# Swaps in an antibody Fv against ribosomal protein L29

The target was 50S ribosomal protein L29 from Acidobacteriota.

Target sequence: MAFMGGSAYAMANSLTDGYILPSPVNLKRLTTEELRELQFEVEKLLRDLRGIIPDQADSLALQKRNQRLMRLQQALSVIASFASLRARGRA

Starting Fv, numbered sequentially along each chain: VH: EVQLVESGGGLVQPGGSLRLSCAASGYTFTSYAINWVRQAPGKGLEWVGDINPNDGSTNYNQNFKDRFTISRDKSKNTAYLQMNSLRAEDTAVYYCAREDGWDGYTGALDYWGQGTLVTVSS VL: DIQMTQSPSSLSASVGDRVTITCRASESLSFHGFKFLNWFQQKPGKAPKLLIYSASSLQSGVPSRFSGSGSGTDFTLTISSLQPEDFATYYCHQVLLLPWAFGQGTKVEIK

Co-folded model of the target and the binder:
Amino acid sequence: MAFMGGSAYAMANSLTDGYILPSPVNLKRLTTEELRELQFEVEKLLRDLRGIIPDQADSLALQKRNQRLMRLQQALSVIASFASLRARGRA
Amino acid sequence: EVQLVESGGGLVQPGGSLRLSCAASGYTFTSYAINWVRQAPGKGLEWVGDINPNDGSTNYNQNFKDRFTISRDKSKNTAYLQMNSLRAEDTAVYYCAREDGWDGYTGALDYWGQGTLVTVSS
Amino acid sequence: DIQMTQSPSSLSASVGDRVTITCRASESLSFHGFKFLNWFQQKPGKAPKLLIYSASSLQSGVPSRFSGSGSGTDFTLTISSLQPEDFATYYCHQVLLLPWAFGQGTKVEIK
């Protein structure tokens, strides 16, 4: 319910496509459990995308895949870092 | 033009209740969070809490969690601050402020209302 | 919770002076290359006005004599040439972790 787009899956796809940026301001609305759900969905999309092997002659598809991989990797890093930061601040 | 207008302030006795309104115009209400910030006379700014007007989810400063409730009515483009069990130390000007849009990166409170005064006195 | 401390609490300066206000956070406000610190100006009887976001970015419509700098726990607001209309109280505001918190304010008075 606190997820942008209405679900962890929808929010993860928006991060993948660059419609939203991963940041503390966006993530602050998520509970610890919701952060774990988002992290799971981002990890799943990352694994799925890595498993897709596009036609090597299709340079547009390769560029798009590389952009989405980079966004997912950055999102995962930001989400994990924010969850750790928030946990330490609550010590 | 973006405008936020608070209303509903006034004089109330300790233990009483009051509901403040924050009427928004000039932008897409559901795309920006609304924050409540208060300022006691002669004092600094204190964050009360916020609401996502799209889904109604809220966050509170823990000092207020049990006594204050933030809500909204999407059809009226209005956020509310319900204050219960009021105490003398709740006397303040209450502001609503718009939080940066859906890109959400800066957390900037870019537009503020003029505030509404709540006085809690016997 | 993140505590925010401003220095000085008040100051007096003349028109044309360079004014420097500092803000210190109890924890770093730098996160993945971004800085989660904003500055506000508040004149008596008025709502706060956003000056600087992300530590150093000037809000639209704010005069260029205002600038912000800093990283980590230490941040600075600078007014390069103080004008009569800059008589106000200035607040820093951290937006990294809930609860969001403001500094206690710095009152700038003109001699």

All structures and binding outcomes here were computed predictions, and none came from an assay.

## VH E99→Y and VL H32→S

Set against the starting design, this mutant was predicted to bind far worse. VH E99 in CDR-H3 had formed salt bridges with target K28 and R29. VL H32 in CDR-L1 had rested against target S77, V78 and S81, hydrogen bonding to the last. Tyrosine removed the charge and serine shortened the reach, so either could have mattered, but the mutant's placement was too uncertain to tell.

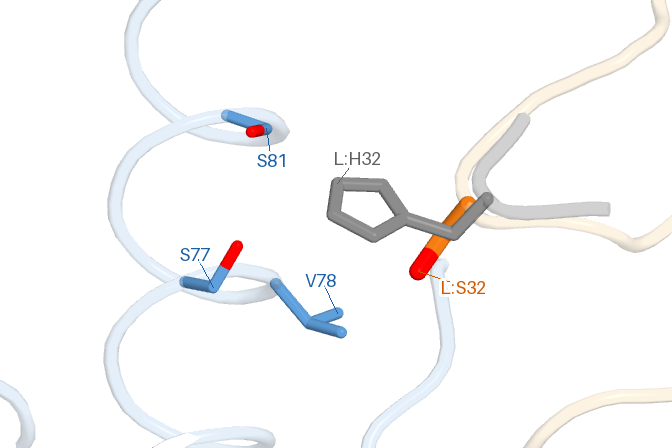
VL H32→S near target S77, V78 and S81, with the mutant overlaid on the earlier pose (old side chain gray, new one orange, target residues blue). Each close-up shows one of several predicted models, with close polar atoms joined by dashes; the text goes by what most predictions agree on, which may be fewer bonds.

## VL L96→F and L98→F

Predicted affinity for this CDR-L3 pair was severely compromised. VL L96 had lain against target P24 and L85, and VL L98 against target K28. Phenylalanine kept the hydrophobic character, but its rigid ring may have crowded one site or both. No reliable model of the complex emerged.

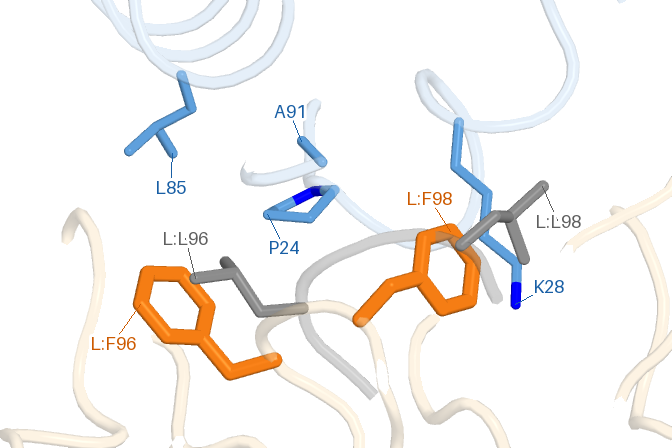
VL L96→F and L98→F with target P24, K28, L85 and A91.

## VH D50→T and E99→L

Introduced together, these swaps were a major setback for predicted binding. VH D50 in CDR-H2 and VH E99 had each paired with target K28 and R29. The mutant could not be placed with confidence, plausibly because neutral side chains left those positive charges without their partners.

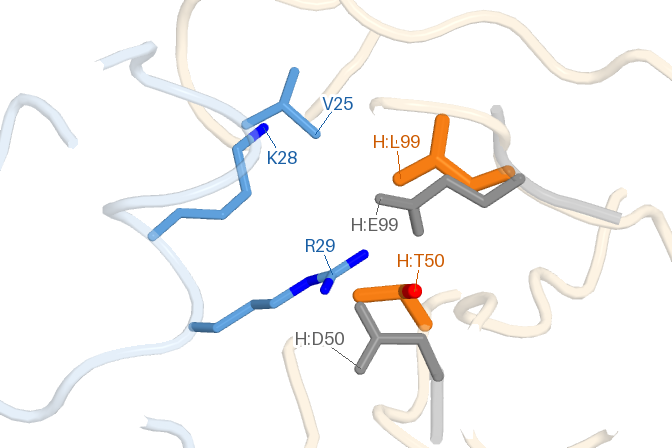
VH D50→T and E99→L with target V25, K28 and R29.

## VH G107→P, VL H32→Q and VL W100→L

Modelled binding suffered heavily with these three. VH G107 in CDR-H3 had only grazed target V25, VL H32 had hydrogen bonded to target S81, and VL W100 in CDR-L3 had leaned on target K28. Proline restricts a loop, and leucine lacks the aromatic face that suits lysine. With no dependable pose, these explanations could not be separated from the loss of histidine.

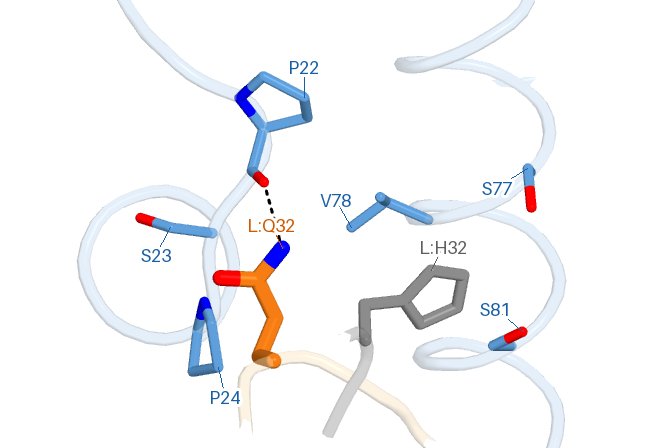
VL H32→Q with target P22 to P24, S77, V78 and S81.

## VH D55→E and E99→V

Compared with the running best, still the starting design, this mutant's predicted binding was inferior. VH D55 in CDR-H2 had merely brushed target M1 and A2, and glutamate kept its charge. Losing the VH E99 salt bridges seemed the likelier cause, though the mutant's position was unresolved.

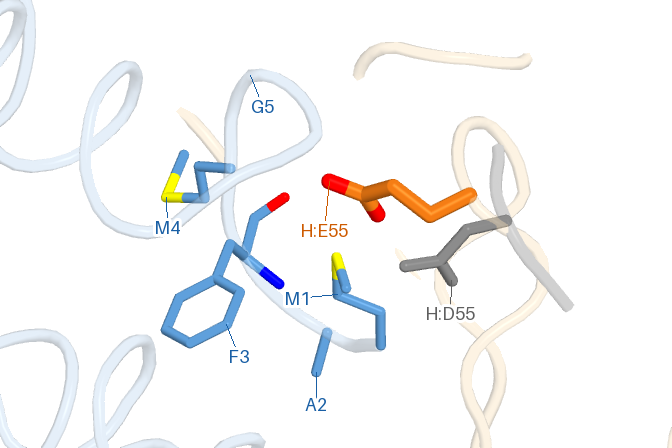
VH D55→E beside target M1 through G5.

## VH G107→V and VL F36→N

Expected affinity fell sharply for this pair. VL F36 in CDR-L1 had sat against target P24, a nonpolar ring that asparagine would complement poorly. Valine added a branched side chain at VH 107, close to target V25. Either might have disturbed this patch, and no trustworthy pose was available to show which.

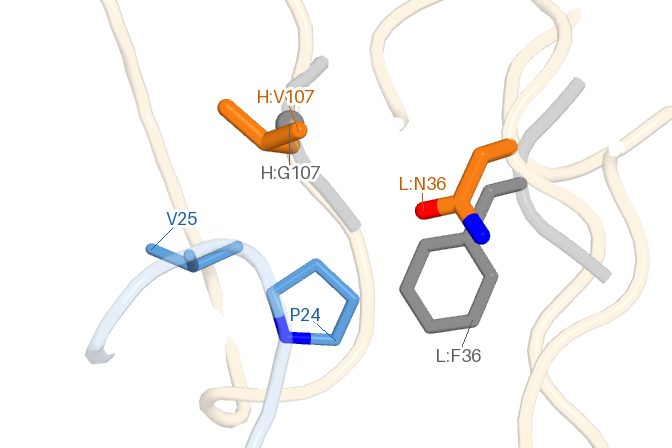
VL F36→N and VH G107→V with target P24 and V25.

## VH A33→D and D55→Y

These swaps were an improvement for predicted binding. VH A33 in CDR-H1 had hardly reached target R29, whereas aspartate formed a salt bridge with it. VH Y55 replaced a glancing contact by lying against target M4 and G5 and hydrogen bonding to the G5 backbone. An acid suited the arginine, and a flat ring suited the exposed glycine, so both may have helped. This mutant became the running best.

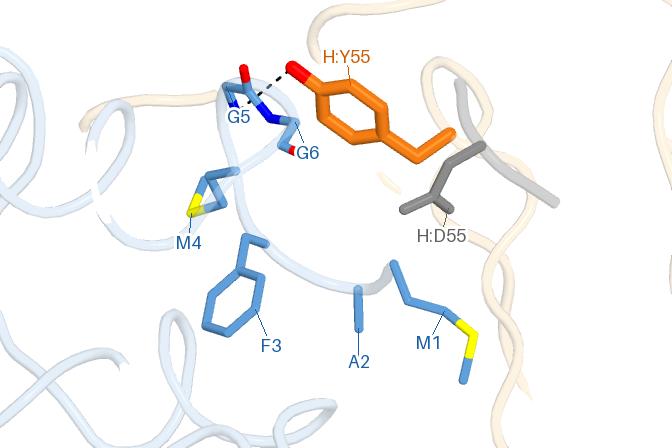
VH D55→Y beside target M1 through G6.

## VH N52→S, VH Y105→W and VL L96→A

Predicted binding was essentially unaffected by this trio. The smaller VH S52 in CDR-H2 loosened the contact with target R29, and VL A96 only skimmed target P24, F82 and L85. In CDR-H3, VH W105 traded tyrosine's contacts with target L21 and S23 for a backbone hydrogen bond to S23.

Elsewhere, VH Y55 lost its hold on target M4 and G5. VL E27 gained contact with target L85 and a salt bridge to R88, and VL D1 gained a backbone hydrogen bond to target G89. Gains and losses apparently cancelled, and the swaps were not kept.

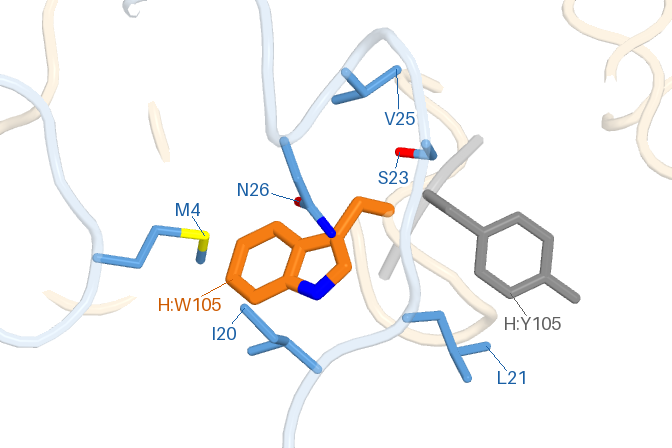
VH Y105→W among target M4, I20, L21, S23, V25 and N26.

## VH S57→D, VL F31→K and VL H32→T

Against the running best, this mutant was computed to bind much more weakly. VL F31 in CDR-L1 had nestled among target P24, V78, S81, F82 and L85, a largely hydrophobic surface ill suited to lysine's charge. The VL H32 ring was also gone, and VH S57 in CDR-H2, which had touched target A2 and made a backbone hydrogen bond to R29, became acidic. The new contacts could not be reliably modelled.

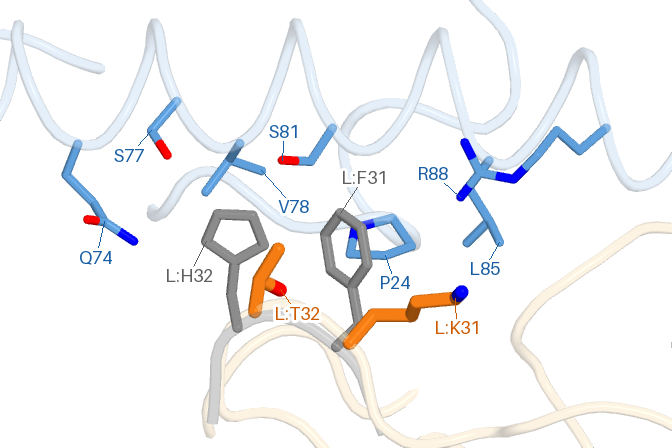
VL F31→K and H32→T, overlaid on the earlier pose, near target residues including P24, V78, S81 and L85.

## VL L97→N and L98→F

Predicted affinity was badly compromised by this pair. VL L97 in CDR-L3 had pressed against target F82, L85 and R86, and asparagine offered a similar shape without the hydrophobicity. VL F98, beside target K28, had now appeared in two poorly placed mutants, although never alone.

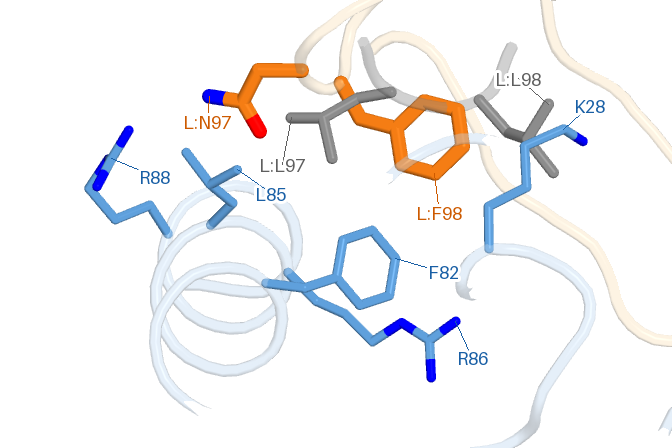
VL L97→N and L98→F with target K28, F82, L85, R86 and R88.

## VH N54→G and VL F36→T

Together, these swaps strengthened predicted binding. VH 54 in CDR-H2 made no consistent target contact before or after. VL T36 gave up phenylalanine's contacts with target P24 and V25, retaining only a light touch on P24. Meanwhile VL F34 settled against target L21, S23 and P24, and VL F31 left target V78.

Threonine may have made room for VL F34, or glycine may have eased the CDR-H2 turn. Size alone was an incomplete explanation, since the earlier VL F36→N mutant had fared badly. Both swaps joined the running best.

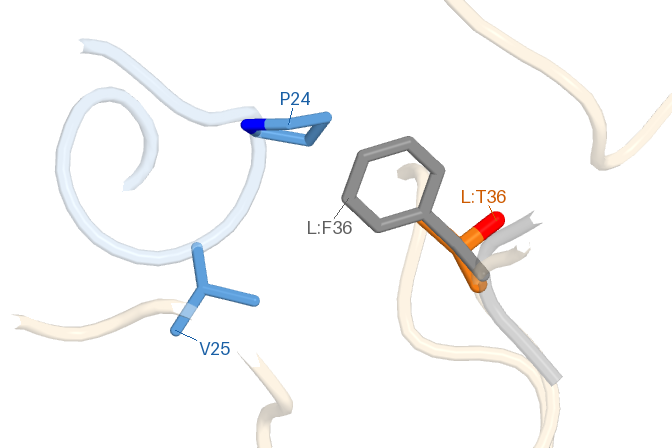
VL F36→T with target P24 and V25.

## VH N52→S, VH N59→V and VL L98→V

Modelled binding improved with these three. VH S52 now sat closely against target R29, where asparagine had come to make only faint contact. VH V59 in CDR-H2 likewise firmed up contact with target K28 and R29, and VL V98 kept leucine's contact with K28. Nearby, VH D50 regained a salt bridge to target R29, and VH S57 gained hydrogen bonds to it.

Lysine and arginine have long hydrocarbon stems, and compact neighbors probably cradled these while letting the charged tips reach their partners. All three swaps were carried forward.

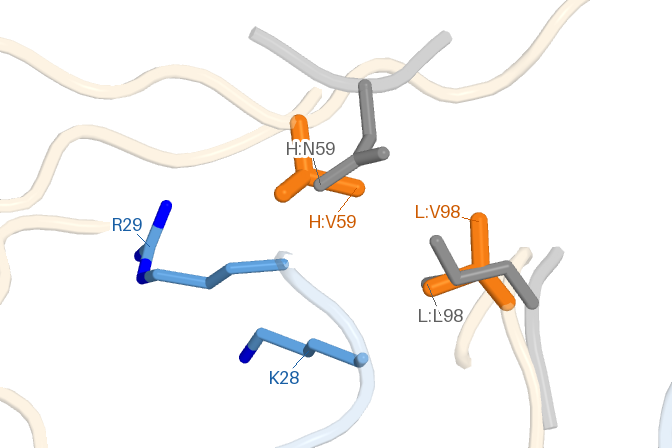
VH N59→V and VL L98→V with target K28 and R29.

## VH W102→E and VL V95→G

This mutant's predicted binding was inferior to that of the running best. VH 102 in CDR-H3 had no persistent target contact as either residue. VL V95 in CDR-L3 had met target V25, but glycine lost that hydrophobic contact and only brushed P24. VH S52 and S57 lost contacts with target R29, and VL F34 left target L21. Gains elsewhere, including a salt bridge from VH D33 to target K28, apparently did not compensate.

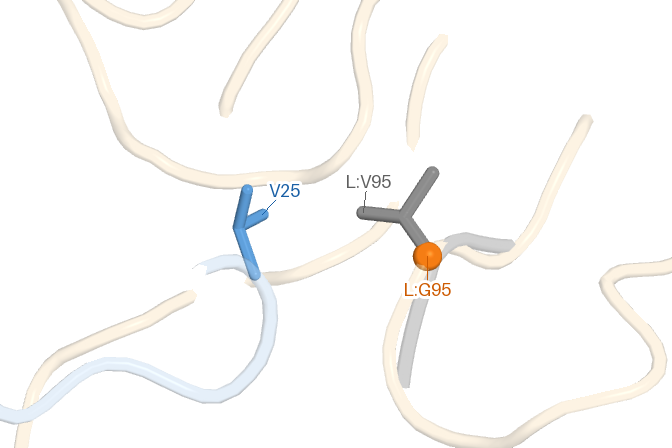
VL V95→G beside target V25.

## VH D50→G and VL T36→A

Expected affinity dropped steeply for this pair. VH G50 lost the salt bridges to target K28 and R29, and VL A36 lost threonine's slight contact with target P24. The hydrogen bonds from VH S57 to target R29 disappeared too, and VL F34 left target L21, although VL F31 regained target V78. The missing acid was the more probable cause.

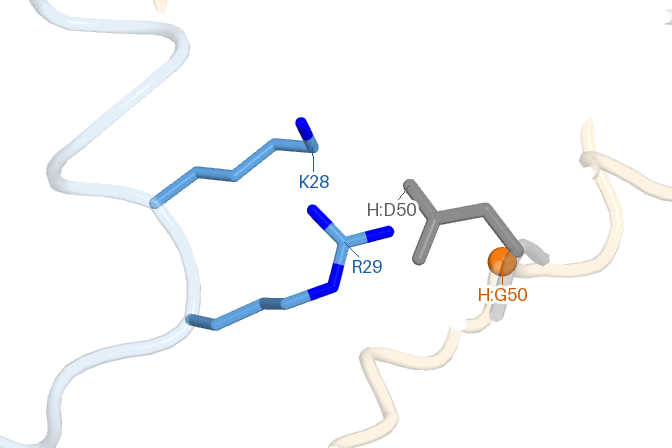
VH D50→G with target K28 and R29.

## VL F31→Y and W100→Y

These aromatic swaps were a setback for predicted binding. VL Y31 kept phenylalanine's contacts and added hydrogen bonds to the backbone of target V78 and F82. VL Y100 hydrogen bonded to target K28 but lost tryptophan's contact with V25. VH Y55 also left target G5, and VH S57 lost a hydrogen bond to target R29. The new bonds may not have repaid the lost contacts and the cost of pulling hydroxyls out of water.

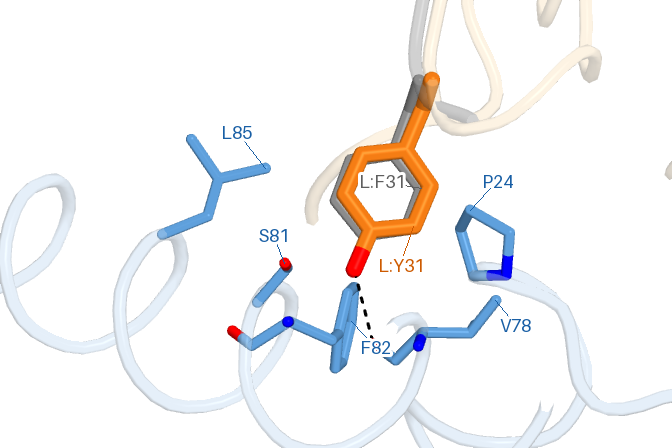
VL F31→Y among target P24, V78, S81, F82 and L85.

## VH D50→E, VH E99→V and VL L96→V

Computed binding suffered greatly with this combination. VH E50 still paired with target K28 but no longer with R29, and VH V99 lost glutamate's salt bridge to K28. VH S57 and V59 also lost their hold on target R29, suggesting that the length of the acid mattered as well as its charge. VL V96 only grazed target P24, F82 and L85, but alanine there had been tolerated in an earlier combination, which pointed more toward the VH swaps.

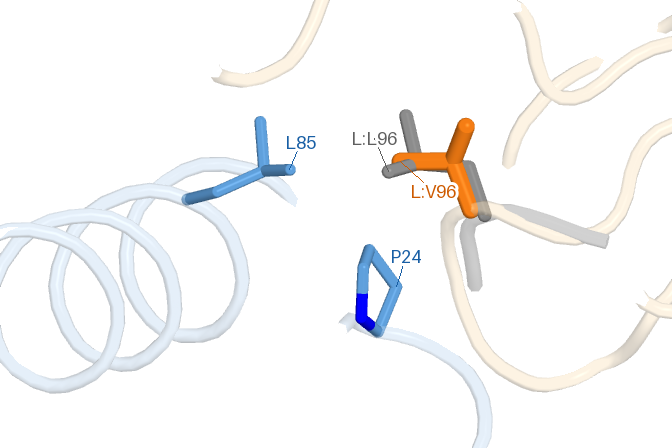
VL L96→V with target P24 and L85.

## VH S52→I, S57→Q and V59→I

Set against the running best, this bulkier CDR-H2 was predicted to bind worse. VH I52 still touched target R29, and VH I59 still touched K28 and R29. VH Q57 replaced serine's hydrogen bonds to target R29 with bonds to the backbone of M1 and R29, and it also reached A2. VL F31 regained target V78. These contacts did not clearly explain the decline, though crowding around the arginine was possible.

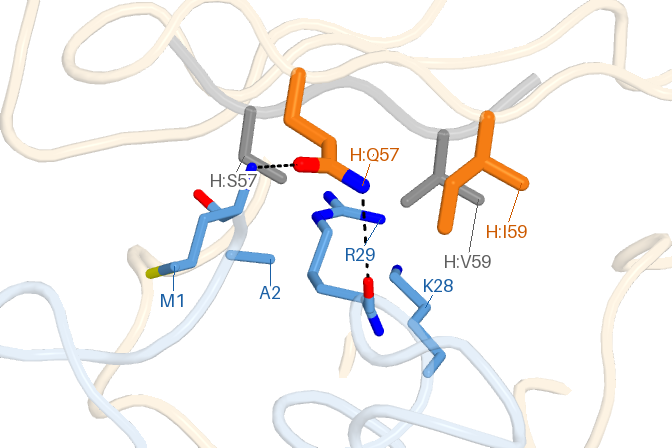
VH S57→Q and V59→I with target M1, A2, K28 and R29.

## VH D33→E, VH Y55→K and VL F31→K

Predicted affinity was severely compromised, and the Fv shifted on the target. VH E33 lay against target R90 instead of pairing with R29, and VH K55 lost tyrosine's contact with target G5. VL K31 left the hydrophobic patch and only brushed target R36. VH S52 and VL H32 lost their grip on target R29 and S81, respectively. With several anchors changed at once, no single swap could be blamed.

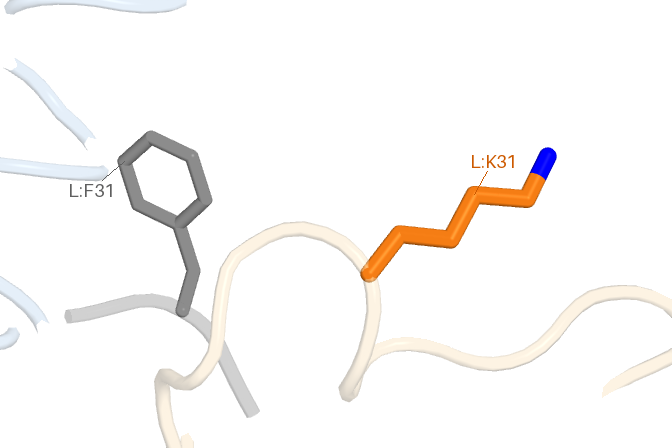
VL F31→K with the old binder overlaid on the new pose, where no target residue was near enough to draw.

## The overall best and what the target wanted

The best design carried VH A33→D, N52→S, N54→G, D55→Y and N59→V, plus VL F36→T and L98→V. It was predicted to bind far better than the start, with a confidently modelled interface.

Its sequence: VH: EVQLVESGGGLVQPGGSLRLSCAASGYTFTSYDINWVRQAPGKGLEWVGDISPGYGSTVYNQNFKDRFTISRDKSKNTAYLQMNSLRAEDTAVYYCAREDGWDGYTGALDYWGQGTLVTVSS VL: DIQMTQSPSSLSASVGDRVTITCRASESLSFHGFKTLNWFQQKPGKAPKLLIYSASSLQSGVPSRFSGSGSGTDFTLTISSLQPEDFATYYCHQVLLVPWAFGQGTKVEIK

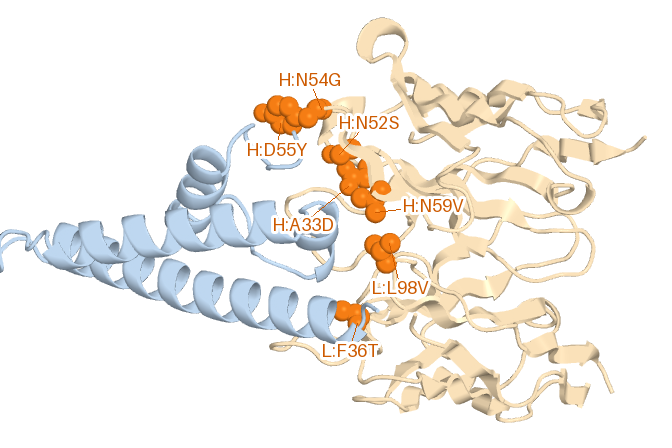
The whole final complex, with the target pale blue, the binder pale orange and side chains that differ from the start as orange spheres.

Swaps always came in groups, so the preferences at individual positions were inferences. Around target K28 and R29, the predictions favored acids at VH D33, D50 and E99, flanked by compact VH S52, S57 and V59 and VL V98. VL V95 and W100 supplied hydrophobic cover for neighboring target V25.

On the helical surface formed by target P24, F82 and L85, they favored nonpolar VL F31, L96 and L97, with VL H32 hydrogen bonding to target S81. Aromatic rings suited the target's loops, with VH Y55 at G5 and both VH Y105 and VL F34 at L21, the latter accompanied by a modest threonine at VL 36.

The predictions disfavored mutants that removed or lengthened the key acids, added bulk around target K28 and R29, replaced VL H32, or put charged or polar side chains at VL 31 or 97.